Researcher: How does a helical minibinder grip a surface where exposed hydrophobic side chains lie among charges, hydroxyls and backbone groups that need polar partners? The target is a putative phage-related baseplate assembly protein.

Target sequence: MIRYGTVTSIFPDKGTVKVTFEDLNIPSAEIPVLQGRTEKTKHYSMPKIGESGICIFPENSFSGFYLGSGYNDATPIPISAKEGVEITVFNDGTIISYDEKSSKLYINCNNKIEIVAQNIKITCPKTEIIGDINVTGTIDVKGSVNASEEVSAKGIELSEHTHSGVKAGGDTTGGPQ

Starting binder: DPELDAKLDAVLNSKTLDELHANSQKFIAVLDQLIKDGKITYDEGIAMMKKVQKRLQELKAQQ

Predicted complex (target, then binder):
Amino acid sequence: MIRYGTVTSIFPDKGTVKVTFEDLNIPSAEIPVLQGRTEKTKHYSMPKIGESGICIFPENSFSGFYLGSGYNDATPIPISAKEGVEITVFNDGTIISYDEKSSKLYINCNNKIEIVAQNIKITCPKTEIIGDINVTGTIDVKGSVNASEEVSAKGIELSEHTHSGVKAGGDTTGGPQ
Amino acid sequence: DPELDAKLDAVLNSKTLDELHANSQKFIAVLDQLIKDGKITYDEGIAMMKKVQKRLQELKAQQ
């Protein structure tokens, strides 16, 4: 049996909800939200209070599953949604999307992105970073470094380093120490 | 059914939303089984669930 329900309570720690069956004006039991995978590989996505969706349950029962919701005039698709686009839009406007026609992965996050791995490899002809970079560890560059402003090491600016132990005479000094 | 009536009374006498949710789970489990066994009708179950909804709304108004 399929019945429409509106989400009235959410139990995130259980992956369950309660709904009101609008046609009967009665509550459901606490029912699980259908997820794509639940064993070993797990998917987790919960509806919000006020989401109107479909439930499935045994005939003449008050307990079953919340399956999810569909788009309609009252619940329109995301603004960026179109043919060939896979997209998730979060309530704060954060977007993760892939456009098949342009082969573009797009991530626009309002606060921060964290990446944790044993290794990260970036392979492309061109990389652009706008903002500050903090590196704990070493940087090995097999090309050149071009800085429009100062470079310093151990608190000494490259343009202001000195050579110690030099006596006055006609000779030139070696390179920086 | 005396067990069903007792569990419905526990729901209707719940003082908090948490109590109501816990008591309604116990009530619904018994209700579903009695309907499955043919001892009460689905329409009788709907009438009882409307009382649960009314109590739920009363407690929400007190919050």

Modeller: It has to match both kinds of chemistry. Binder helix 2 runs past target K18, A29, E30, S61 and F62, while helix 3 faces the target loops around I26 and F62. All structures and binding effects here are computed, not measured.

Researcher: Does D32->Q, in binder helix 2, impair binding?

Modeller: Yes, predicted binding is severely impaired. D32 hydrogen-bonds to target S61 and the backbone of F62, whereas the variant cannot be placed reliably. Losing the charge and adding length may upset those bonds in this setting.

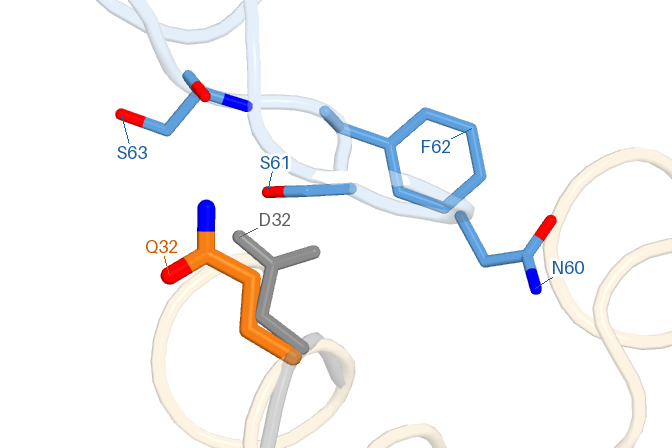
D32->Q overlaid on the earlier pose, with the old side chain gray, the new one orange and target N60, S61, F62 and S63 blue. In every panel, a dashed line is a polar contact in that particular model; a bond that most other predictions lack is treated as absent in the text.

Researcher: Does L31->F in helix 2, with M49->V in helix 3, weaken binding?

Modeller: Yes, greatly, in the prediction. L31 rests against target F62, and M49 spans target I26, P27 and F62. No dependable complex emerges. The ring might crowd this patch or valine might fall short, but their effects cannot be separated.

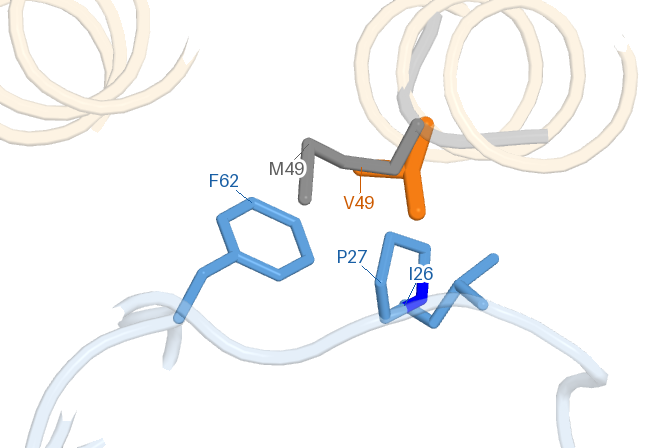
M49->V overlaid on the earlier pose, beside target I26, P27 and F62.

Researcher: With I28->A in helix 2, is binding tightened or loosened?

Modeller: Loosened, by the look of the prediction. I28 covers target A29, and with alanine the binder's placement becomes uncertain. A lone methyl is probably too small to fill that space.

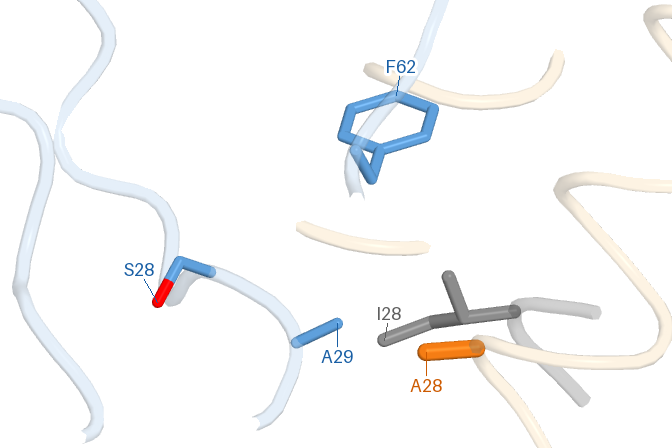
I28->A beside target S28, A29 and F62.

Researcher: Does I46->E in helix 3 impair binding?

Modeller: Yes, computed binding drops sharply. I46 lies against target L24 and F62, and the variant finds no convincing fit. Burying a carboxylate among hydrophobic groups is likely costly.

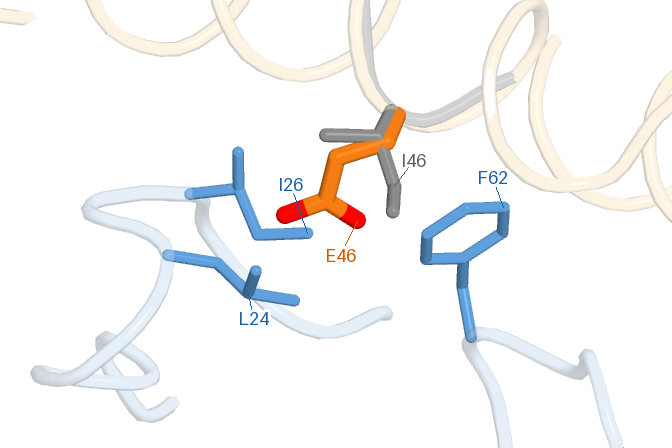
I46->E overlaid on the earlier pose, beside target L24, I26 and F62.

Researcher: Do I35->F in helix 2 and Q53->E in helix 3 weaken binding?

Modeller: Yes, a large loss is predicted. I35 only grazes target N60 and F62, while Q53 meets target N25 and P27. The new arrangement is unresolved, so added bulk, added charge or both could be responsible.

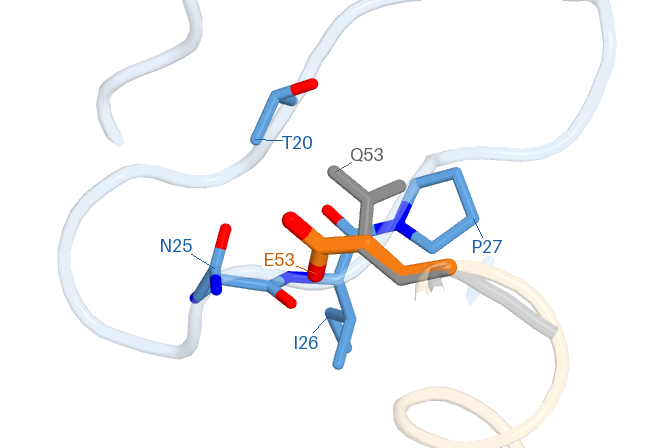
Q53->E overlaid on the earlier pose, beside target T20, N25, I26 and P27.

Researcher: Does D32->I tighten or loosen binding?

Modeller: It loosens modelled binding greatly, leaving no trustworthy placement. Isoleucine's side chain cannot replace the hydrogen bonds to target S61 and the F62 backbone, which plausibly explains the loss.

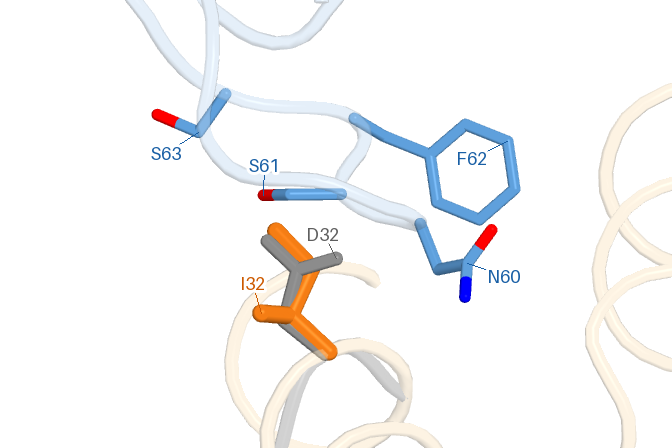
D32->I overlaid on the earlier pose, beside target N60 through S63.

Researcher: Is binding impaired by Q25->L in helix 2 with K50->L in helix 3?

Modeller: Yes, it is predicted to be far weaker. Q25 touches target A29 and E30 and hydrogen-bonds to the E30 backbone, while K50 leans on target I26. Losing that bond may matter, but the variant's geometry is uncertain and neither substitution is isolated.

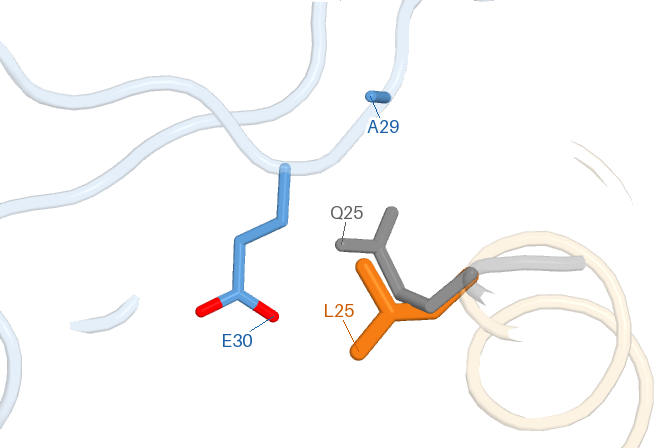
Q25->L beside target A29 and E30.

Researcher: Does D32->E weaken binding?

Modeller: Yes, markedly, according to the model, and no clear binding mode remains. Glutamate keeps the charge, so its extra methylene may misalign the bonds to target S61 and F62. The starting design is still the running best.

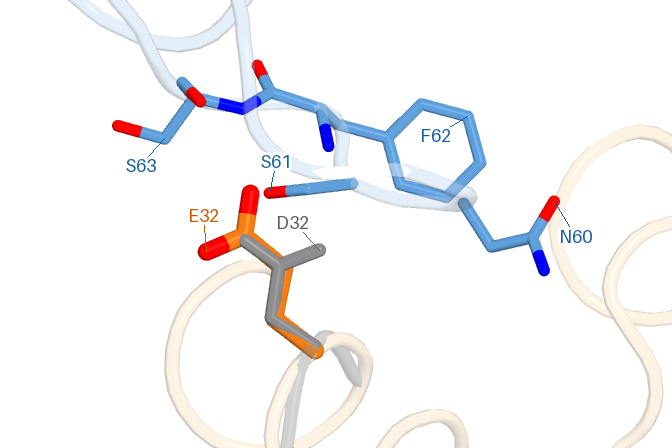
D32->E overlaid on the earlier pose, beside target N60 through S63.

Researcher: With Q25->D, plus Q62->A near the end of helix 3, is binding tightened or loosened?

Modeller: Seemingly neither, in the prediction. D25 keeps the bond to the target E30 backbone and forms a salt bridge with target K18, while binder H21 gains bonds to target S9 and K18. Repulsion from the nearby E30 carboxylate may offset these gains. Binder position 62 makes no lasting contact either way. Neither substitution is kept.

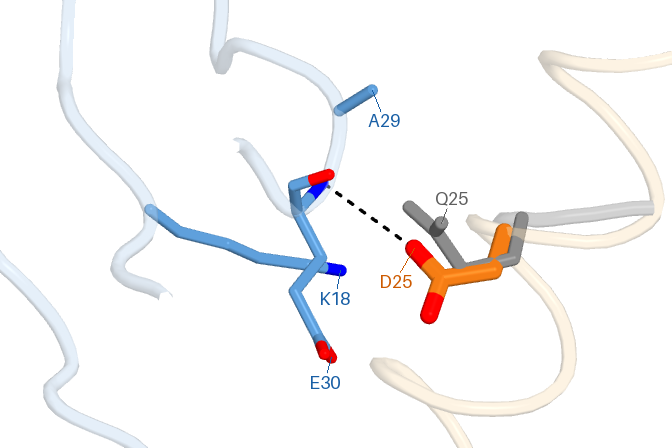
Q25->D beside target K18, A29 and E30.

Researcher: Does S24->Q in helix 2 impair binding?

Modeller: No, it improves predicted binding. Glutamine retains serine's hydrogen bond to target K18 and adds one to the target S28 backbone, presumably through its longer reach. Binder D32 also gains contact with target F62 and bonds to S63. This becomes the running best.

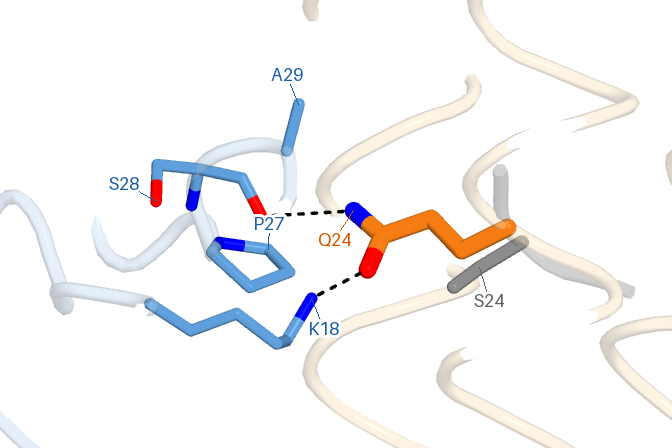
S24->Q beside target K18, P27, S28 and A29.

Researcher: Does H21->W in helix 2 weaken binding?

Modeller: Yes, it is expected to. Histidine sits against target F11 and K18, but tryptophan keeps only the K18 contact. The larger ring apparently fits these strands less well.

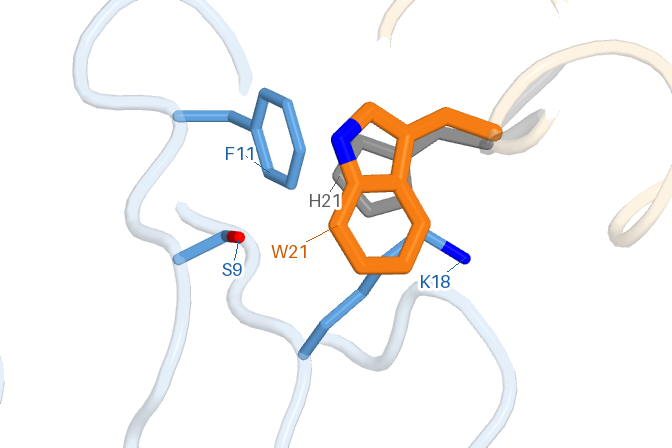
H21->W beside target S9, F11 and K18.

Researcher: With I35->L, plus Y42->V in helix 3, is binding tightened or loosened?

Modeller: Much loosened, as modelled. L35 preserves isoleucine's contacts with target N60 and F62. Y42 reaches target M1, N60 and F62, whereas valine reaches only N60, and binder D32 also loses its packing against F62. That suggests the missing ring matters, though this step does not isolate it.

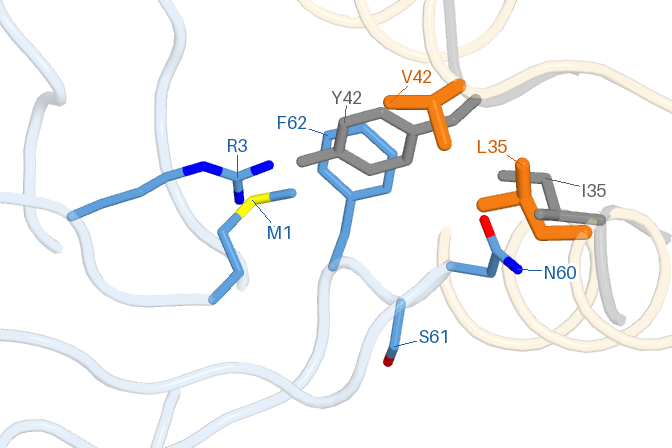
Y42->V and I35->L beside target M1, R3, N60, S61 and F62.

Researcher: Do Q25->N and D32->Q together impair binding?

Modeller: No, computed binding improves, and both join Q24 in the running best. Binder N25 hydrogen-bonds to target K18 and E30, replacing glutamine's bond to the E30 backbone. Q32 keeps the bonds to target S61 and the F62 backbone but gives up those to S63. Elsewhere, binder H21 gains bonds to target K18, while binder I28 and I35 lose some packing.

D32->Q alone is strongly unfavorable in the starting design, so its effect seems to depend on context. Binder Q24, N25 or both may seat the helix in a way that accommodates it.

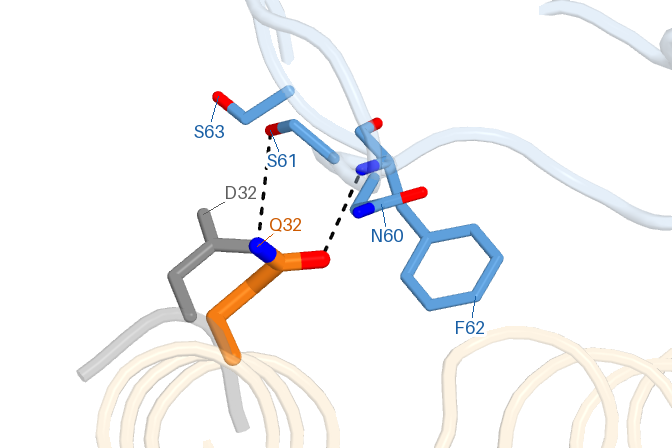
D32->Q beside target N60, S61, F62 and S63.

Researcher: Do Q32->H and M49->F weaken binding?

Modeller: Yes, the predicted loss is large. Q32 bonds to the target's S61 loop and M49 fits against target I26, P27 and F62, but the variant has no reliable docking. Either rigid ring might fit poorly where a flexible chain sat.

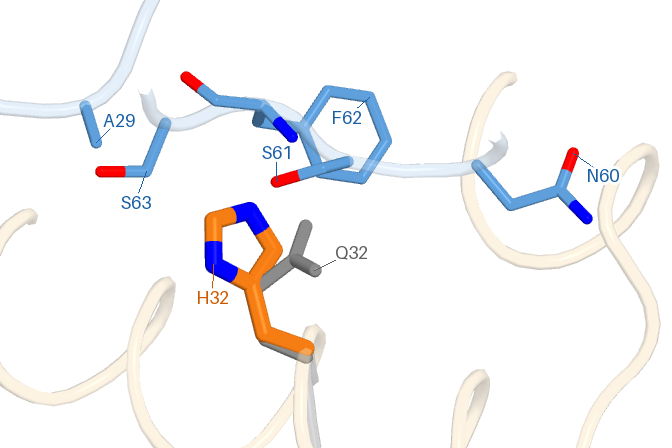
Q32->H overlaid on the earlier pose, beside target A29 and N60 through S63.

Researcher: With H21->M and Y42->T, is binding tightened or loosened?

Modeller: Greatly loosened, by the look of the model. H21 bonds to target S9 and K18 and touches F11, while Y42 lies along target N60, S61 and F62. The new contacts are uncertain, and losing either ring could contribute.

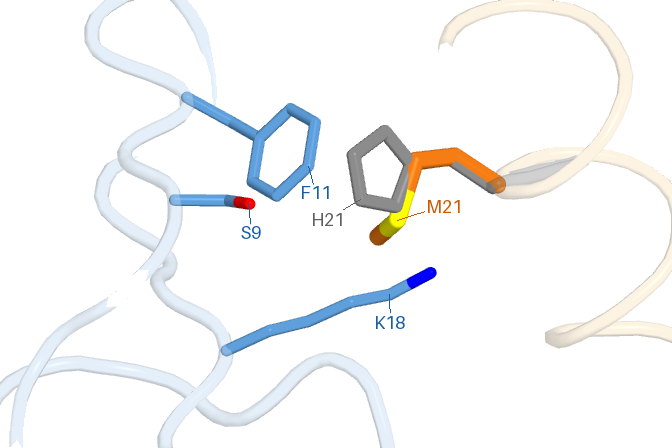
H21->M overlaid on the earlier pose, beside target S9, F11 and K18.

Researcher: Does L56->F in helix 3 impair binding?

Modeller: No, predicted binding improves. Leucine has no persistent partner, whereas phenylalanine reaches target T8. The added packing seems to outweigh the loss of binder Q24's bond to target K18. F56 enters the running best.

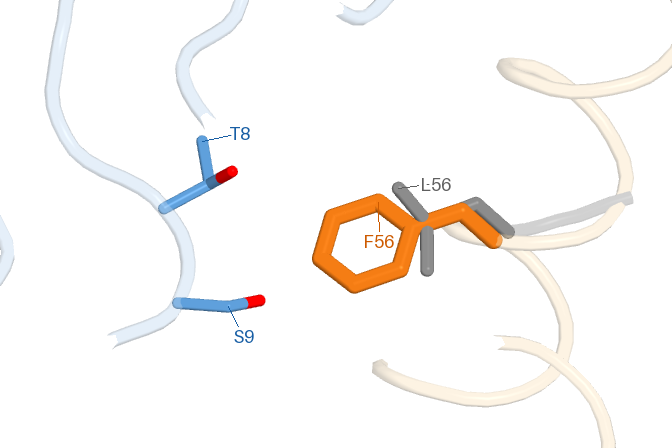
L56->F beside target T8 and S9.

Researcher: Does L20->Y in helix 2 weaken binding?

Modeller: No, modelled binding looks unaffected. Leucine makes no stable target contact, and tyrosine merely brushes target P27. Binder Q24 regains its bond to target K18 but loses contact with P27, perhaps an even trade. The substitution is not kept.

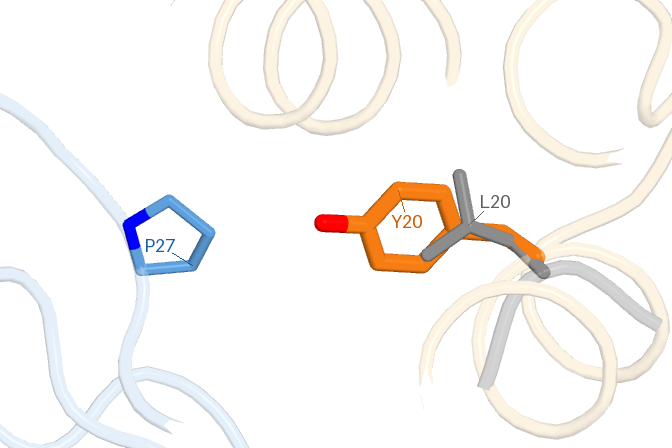
L20->Y beside target P27.

Researcher: Which design comes out best overall?

Modeller: The one carrying S24->Q, Q25->N, D32->Q and L56->F. It is predicted to bind far better than the start, with a confidently modelled interface.

Its sequence: DPELDAKLDAVLNSKTLDELHANQNKFIAVLQQLIKDGKITYDEGIAMMKKVQKRFQELKAQQ

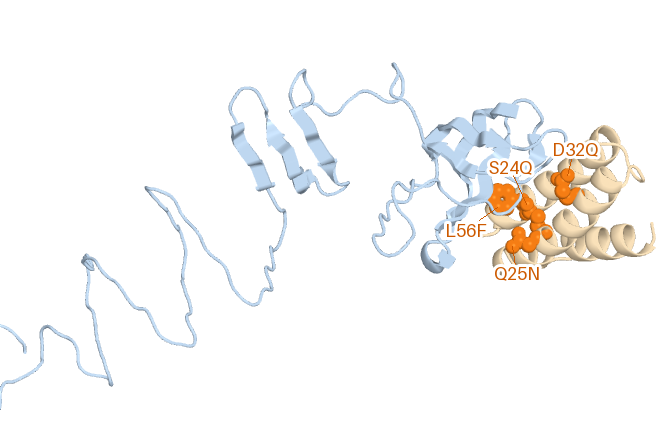
The final complex, with the target pale blue, the binder pale orange and side chains that differ from the start as orange spheres.

Researcher: What does this target want from a binder?

Modeller: The predictions favor hydrophobic cover for target I26, P27, A29 and F62, supplied by binder I28, L31, I35, I46 and M49. Aromatic rings extend it, with binder Y42 along the target's F62 loop and binder F56 against target T8.

They also favor well-placed hydrogen bonds. Binder H21, Q24 and N25 surround target K18 and reach S9, the S28 backbone and E30, while binder Q53 bonds to target T20. Binder position 32 does best with a polar group that meets target S61 and the F62 backbone: aspartate in the starting context, or glutamine alongside binder Q24 and N25.

In the binder, the predictions argue against alanine at 28, glutamate at 46, tryptophan at 21, and isoleucine or glutamate at 32. Replacing M49 or shrinking Y42 also looks risky, although that evidence comes only from paired substitutions.